# Designing a minibinder against a Moraxella YbjN protein

A tyrosine flanked by loops and hydrophobic helices marks this site on the YbjN domain-containing protein from Moraxella. The binder was a 72-residue helical miniprotein. All structures and effects here were computed, and none was confirmed by experiment.

Target: MMMTMKLLKKLKQLLNIDTPQDDTAKPISTQTLADTDNPMANVKPSCDTLEHLPITSAIANWLDSHDWQYEHRPSDAYGMMPSGVAQVHYLIVPFGDGDEDWTCVFRINERTHLVSVFGVLTDVVPVTHYAPMMMSLAMANLGIPFGNLELDPTDGEVRAKASFDAEFTTITDHALDCYLQGVASLTELAQKLYRDVMSEQEPSPIVLDYLNLHHSPDDEQDQSPSGSFFEPTQQYQ

Starting binder: GPTVPELLEDPEVREMVIQVFLEALRKAKADGASPGELRRQLMKVMSVASAMGLMSPELHRRIMAVYRAPTQ

Backbone model:
Amino acid sequence: MMMTMKLLKKLKQLLNIDTPQDDTAKPISTQTLADTDNPMANVKPSCDTLEHLPITSAIANWLDSHDWQYEHRPSDAYGMMPSGVAQVHYLIVPFGDGDEDWTCVFRINERTHLVSVFGVLTDVVPVTHYAPMMMSLAMANLGIPFGNLELDPTDGEVRAKASFDAEFTTITDHALDCYLQGVASLTELAQKLYRDVMSEQEPSPIVLDYLNLHHSPDDEQDQSPSGSFFEPTQQYQ
Amino acid sequence: GPTVPELLEDPEVREMVIQVFLEALRKAKADGASPGELRRQLMKVMSVASAMGLMSPELHRRIMAVYRAPTQ
Repeated sequence: MMMTMKLLKKLKQLLNIDTPQDDTAKPISTQTLADTDNPMANVKPSCDTLEHLPITSAIANWLDSHDWQYEHRPSDAYGMMPSGVAQVHYLIVPFGDGDEDWTCVFRINERTHLVSVFGVLTDVVPVTHYAPMMMSLAMANLGIPFGNLELDPTDGEVRAKASFDAEFTTITDHALDCYLQGVASLTELAQKLYRDVMSEQEPSPIVLDYLNLHHSPDDEQDQSPSGSFFEPTQQYQ
Repeated sequence: GPTVPELLEDPEVREMVIQVFLEALRKAKADGASPGELRRQLMKVMSVASAMGLMSPELHRRIMAVYRAPTQ
């Protein structure tokens, strides 16, 4: 009986039966993508200066051929090239017409020749919906022949990702068109899954694990950076 | 001590837990929760009930009856 009363007390606190406050202040995780301390990011590189960045320049020229605006952000988080420029470069391209906006991000590693194309949703998943969203993404991923969908559990960001190795493939306009179209299609799928999850009531296995591991209801303060499991810089490698 | 799954083997304990779920929704309504706030509480209740292995067609129906009931 005492263990039952502890369970009921814990549930009442978890469900906010006796607490009033608003919970809308979810941090927007713009820092996960844009958090290089590199103020150079707003300048497009010229073709003459990009001989040291052949992959980045090829993609940037392709973006220019579509008259799309983009932001170039070098990142020194992964080290530097022998020439002294950053090894990793981001090209950030906003898409949408105000109703279903999303962001296309190219992550280019000029040393390894690895390129990832991301489609990033504008909306983030609240913690209460992580479990049903993770289940939906896992089920959808079984049917995706190339690329995948991801949820970042540190901030709830959802993205599509497709990656390729530019060492073994010439980067052509047609190939880039195909990668973009594929990632755009995966991003649209993720938006549909997000809308479905936000309208449904699905179980959360993570909540069950939490209840079994915690004895004190007061330990429910937004706790510590156990989110180190998914550090933002690891997600772009 | 007994685990949460072991406590929930007792039907009386299960019903006590279910009443906490229903009370959470009733209290949110009594406190004047907005439709969005009430929806978030519903999703939390459903998530916790499922995580505890308590969801069934009957429990789902009971939860939705409280959620959908008019506040007057």

The starting binder had no reliable pose. Each round made substitutions in the best binder so far, called the parent.

## Helix 3 and the target's loops

Round 1 tried Val4→Ser + Ser50→Leu, and predicted binding was essentially unaffected. Neither a polar residue in helix 1 nor a hydrophobic one in helix 3 came with a settled pose, so the parent stayed.

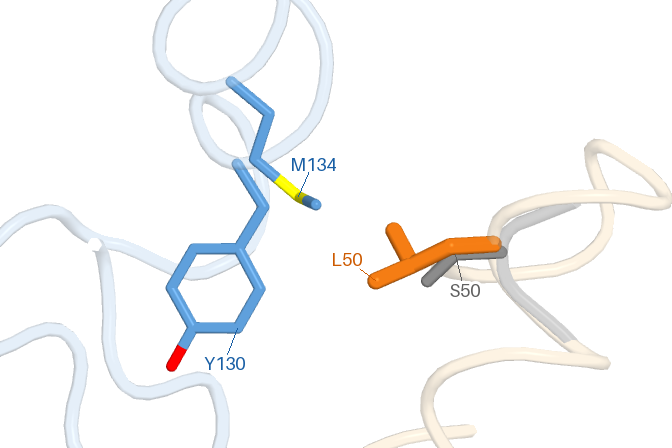
Ser50→Leu near target Tyr130 and Met134, with the old side chain gray, the new orange and the target blue. Only one of the repeated predictions is pictured each time, with dashes for its possible hydrogen bonds; the text counts only contacts that most of the models share.

Following Met16→Gln + Met43→Arg + Ser50→Asp + Ser56→Asn in round 2, the target was predicted to be bound far better, and this became the parent. A defined pose appeared. Arg43 lay against target Val127 and Asp155, hydrogen bonding to Tyr130 and the backbone of Pro153 and Thr154. Asp50 hydrogen bonded to target Thr128 and His129, Gln16 rested on target Leu8, and Asn56 made no lasting contact. Arginine's reach and hydrogen bond donors plausibly suit exposed loop carbonyls, though no substitution was isolated.

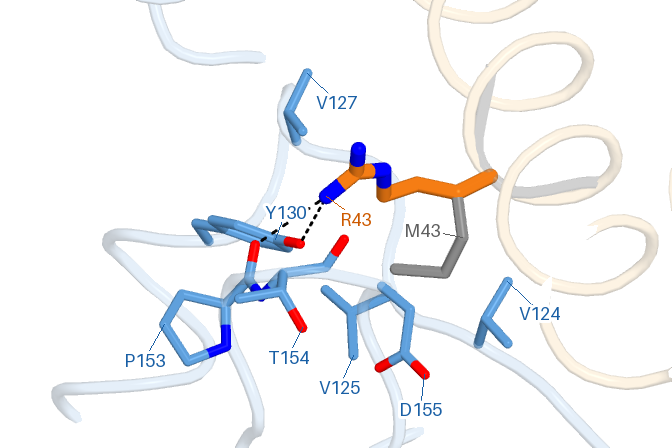
Met43→Arg among target Val127, Tyr130, Pro153, Thr154 and Asp155.

Round 3's Arg43→Thr + Asp50→Tyr variant was a far weaker predicted binder than the parent, with no dependable pose. Threonine is probably too short to reach arginine's partners, while tyrosine replaced the carboxylate that had engaged target Thr128 and His129.

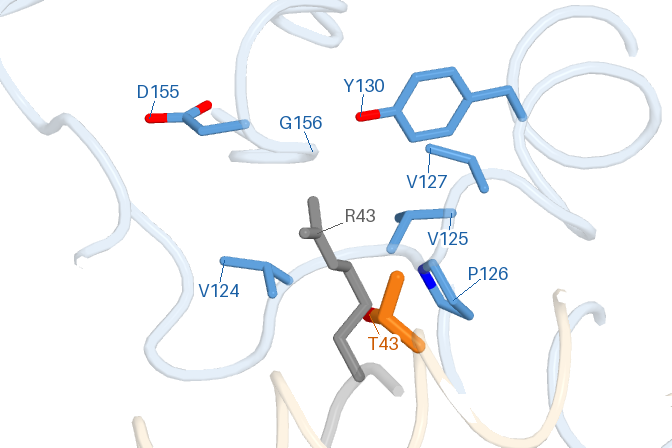
Arg43→Thr near target Val127, Tyr130 and Asp155.

## Helices 1 and 4

In round 4, Pro5→Glu + Pro57→Glu made for a better predicted binder and was carried forward. Neither proline had held a steady contact. Glu5 now packed against target Leu208 and hydrogen bonded to Asn212, while neighboring Val4 gained target Leu208, Leu211 and a backbone hydrogen bond to Asn212. Glu57 stayed off the interface, and binder Lys44 lost target Leu14 and Leu15. Better seating of helix 1 was a plausible reason for the gain.

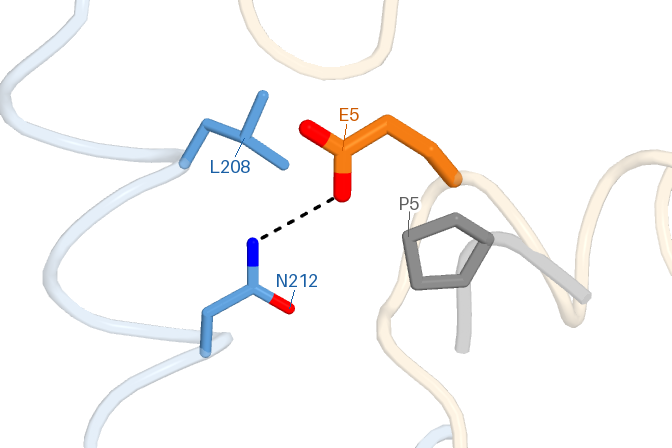
Pro5→Glu beside target Leu208 and Asn212.

After Glu58→Ala + Arg61→Ala in round 5, modelled binding deteriorated sharply. Neither helix 4 position contacted the target steadily before or after, although binder Met46 lost its packing on target Pro126. The contacts did little to explain so large a drop.

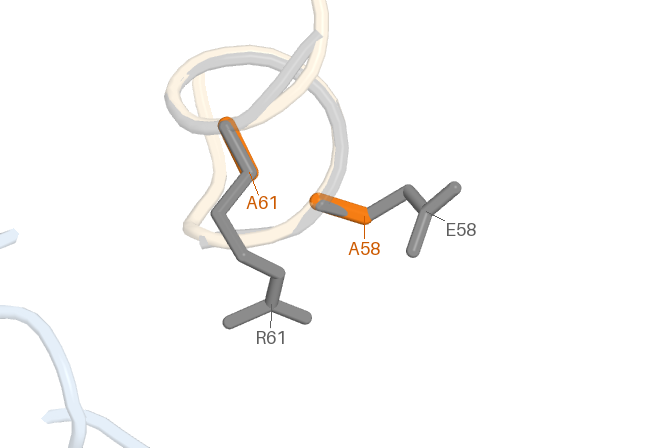
Glu58→Ala + Arg61→Ala, with no target residue close enough to draw.

## The face formed by helices 1, 2 and 3

Relative to the parent, round 6's Lys27→Val + Pro35→Lys + Leu42→Ile + Ser47→Phe greatly weakened the predicted association. Val27 only grazed target Ile17, where lysine had packed, and Ile42 lost target Val124. Lys35 brushed target Asp37, whereas proline had rested on Asp35. Phe47 kept target Pro126 and reached Thr128 and Val207, but gave up serine's contact with Phe230 and hydrogen bond to the Val127 backbone. The pose shifted, and binder Arg39 lost its salt bridge to target Asp155. New hydrophobic contacts apparently could not compensate.

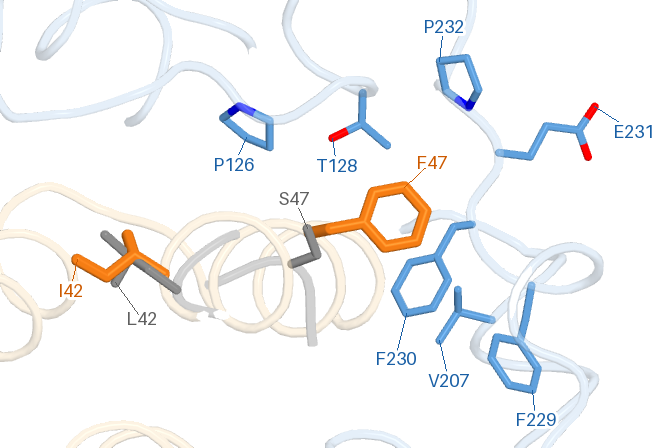
Ser47→Phe + Leu42→Ile, with target Pro126, Thr128, Val207 and Phe230.

With Glu5→Ile + Ser47→Lys in round 7, predicted binding suffered badly and no reliable pose remained. Isoleucine could not reproduce glutamate's hydrogen bond to target Asn212, and lysine may have been too large for serine's place against the target's Val127 backbone.

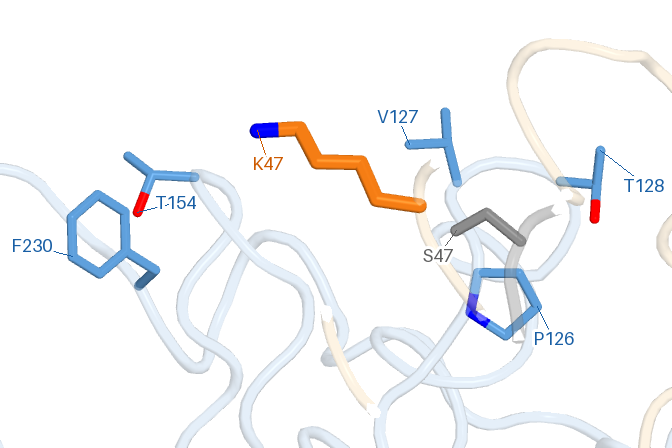
Ser47→Lys near target Pro126, Val127 and Phe230.

Following Glu5→Ile + Gln16→Val in round 8, the target was expected to be bound far worse, again without a settled pose. Glu5's hydrogen bond and Gln16's packing on target Leu8 were gone. Both replacements were β-branched, which may have destabilized their helices.

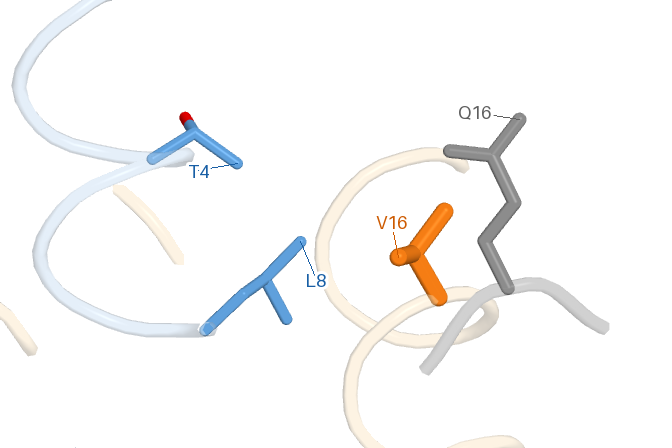
Gln16→Val near target Thr4 and Leu8.

Round 9's Thr3→His + Leu7→Val + Arg43→Tyr + Ala51→Phe variant was a much weaker predicted binder, with no trustworthy pose. Binder Thr3 had only skimmed the target, but binder Leu7 had packed on target Met3 and Leu7, and Ala51 on target Val207. Tyrosine probably could not replace Arg43's hydrogen bonds, which in this parent also reached the target's Phe230 backbone.

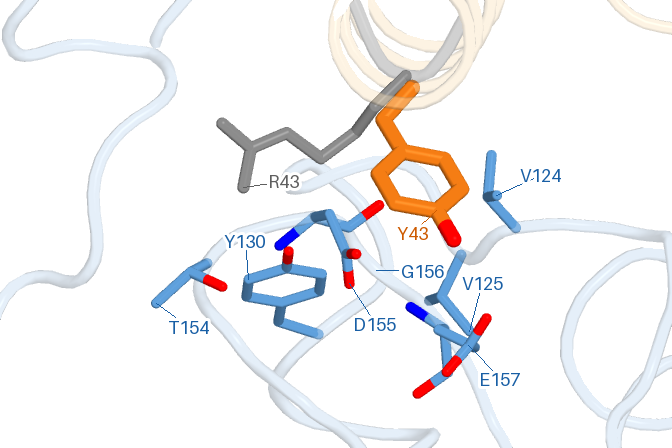
Arg43→Tyr near target Tyr130, Thr154 and Asp155.

In round 10, Val17→Trp + Pro35→Lys made for a far worse predicted binder that lacked a defined pose. Val17 had sat against target Leu11, where tryptophan may not have fitted. Replacing Pro35, which had touched target Asp35, could also have disturbed the start of helix 3.

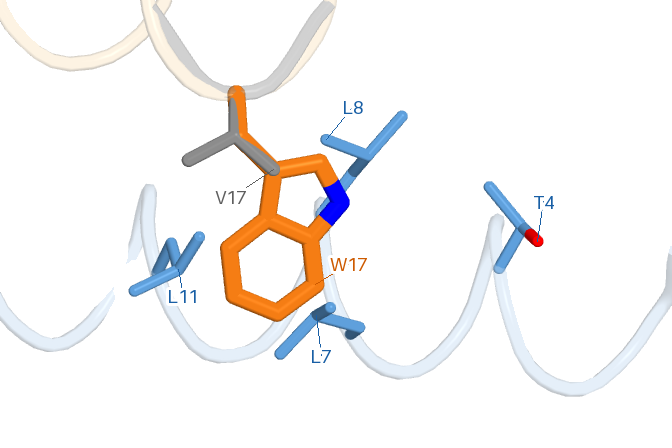
Val17→Trp against target Leu7, Leu8 and Leu11.

After Leu7→Asp + Glu37→Leu in round 11, computed binding deteriorated steeply and the pose became uncertain. Binder Glu37 had made no steady contact, so the likelier cause was putting a charge where leucine had met hydrophobic target Met3 and Leu7.

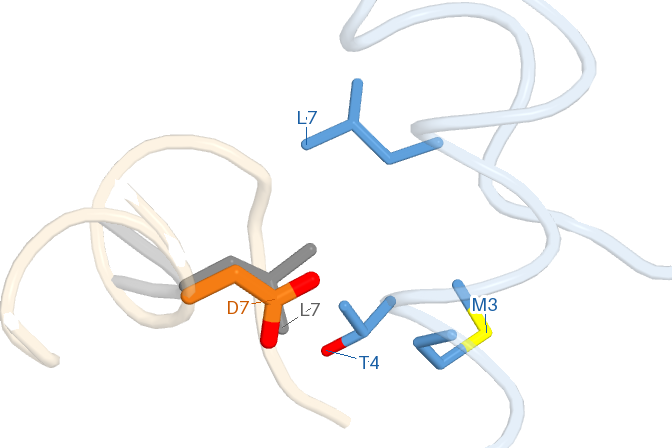
Leu7→Asp near target Met3, Thr4 and Leu7.

Round 12's Arg43→Phe + Ala51→Leu greatly weakened the modelled association, leaving no reliable pose. A phenyl ring cannot donate arginine's hydrogen bonds to the target's loops, and leucine may have crowded target Val207, where alanine had fitted.

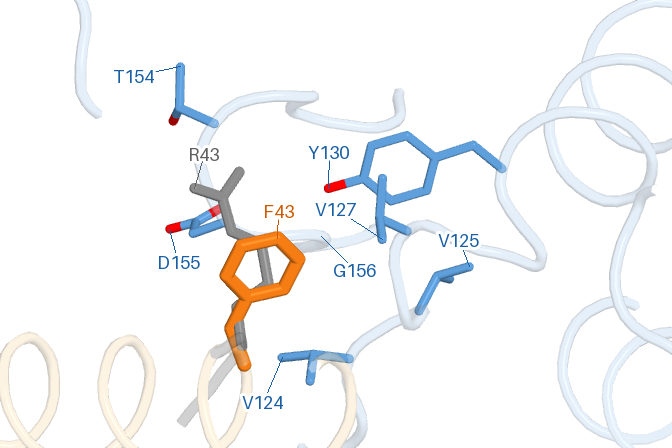
Arg43→Phe near target Val127, Tyr130 and Asp155.

With Glu5→Lys + Gln16→Met + Lys44→Arg + Ala51→Pro in round 13, predicted binding suffered heavily and the pose shifted. Met16 kept target Leu8 and added Thr4, while Arg44 touched target Leu15 instead of Phe230. Lys5 and binder Val4 let go of target Leu208 and Asn212. Pro51 lost target Val207 and may have distorted helix 3.

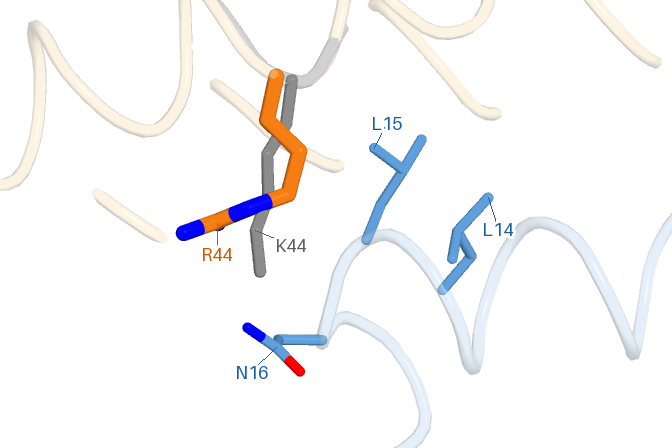
Lys44→Arg beside target Leu14, Leu15 and Asn16.

Following Val4→Asn + Leu38→Lys + Leu42→Tyr + Met46→Tyr in round 14, the target was predicted to be bound far worse, with no dependable pose. Polar asparagine probably suited Val4's place among target Leu7, Leu208 and Leu211 poorly. The tyrosines added bulk where Leu42 and Met46 had met target Val124 and Pro126. Binder Leu38 had made no lasting contact.

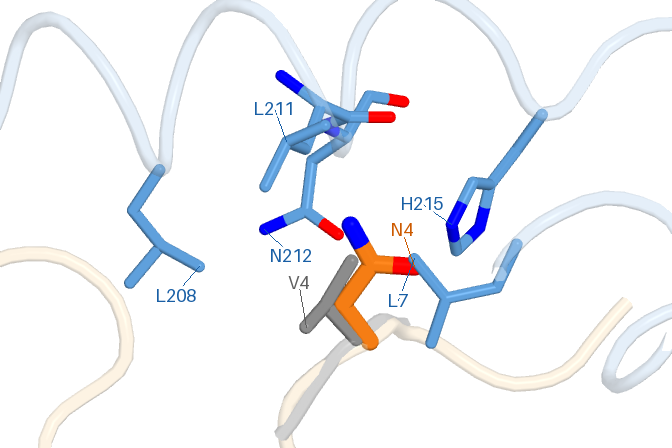
Val4→Asn among target Leu7, Leu208, Leu211 and Asn212.

Round 15's Glu5→Ala + Leu7→Lys variant was a much weaker predicted binder. Ala5 lost glutamate's contacts, Lys7 kept target Met3 but not Leu7, and binder Val4 left target Leu208, Leu211 and Asn212. Binder Lys44 regained target Leu14 and Leu15. This roughly reversed round 4, supporting the idea that helix 1's seating mattered.

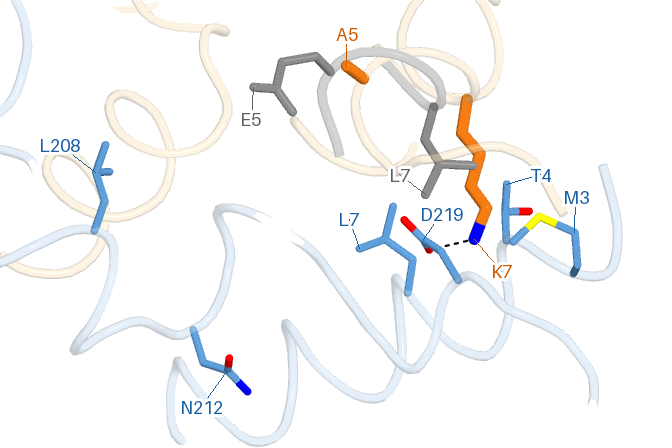
Leu7→Lys + Glu5→Ala, with target Met3, Leu7, Leu208 and Asn212.

## Outside the contact surface

In round 16, Ala28→Pro + Arg61→Ala made for a better predicted binder and was kept. Neither position, in helices 2 and 4, held a target contact before or after. Elsewhere, binder Arg39 gained a salt bridge to target Asp37 and Val48 packed on target Leu14, while binder Glu23 lost target Ile17. The effect was presumably indirect. Since Arg61→Ala was tolerated here, round 5's drop may have come from Glu58→Ala or from that pairing.

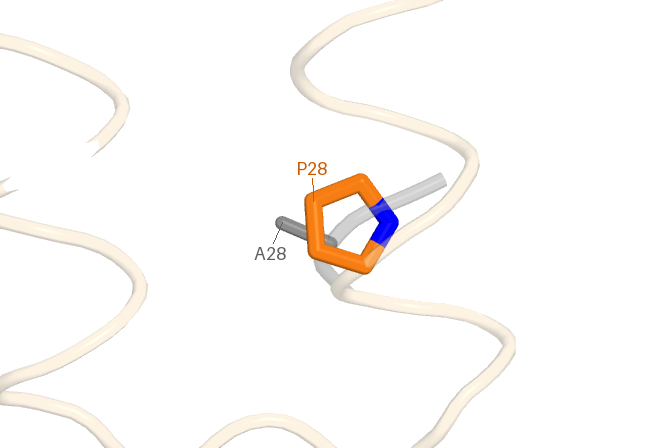
Ala28→Pro, with no target residue close enough to draw.

## What the predictions favor

The best design combined rounds 2, 4 and 16. It had a confidently modelled interface and was predicted to bind far better than the start.

Final binder: GPTVEELLEDPEVREQVIQVFLEALRKPKADGASPGELRRQLRKVMSVADAMGLMNEELHARIMAVYRAPTQ

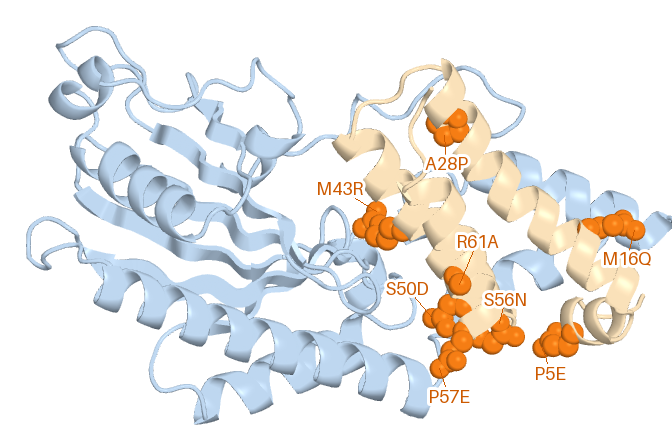
The final complex, with the target pale blue, the binder pale orange and side chains changed from the start as orange spheres.

Substitutions always came in groups, so preferences at single positions are inferences. Against the target's loops, the predictions favor polar side chains on helix 3: Arg43 for Tyr130 and nearby backbone, Asp50 for Thr128 and His129, small Ser47 for the Val127 backbone, and Arg39 for Asp37 and Asp155.

Against the target's helices, they favor modest hydrophobic residues at binder positions 4, 7 and 17, a small one at 51, and Glu5 reaching target Asn212. They disfavor replacing Arg43, putting charge at position 7, and adding bulk at 17, 47 or 51. Even binder positions away from the interface, such as Glu58, deserve caution.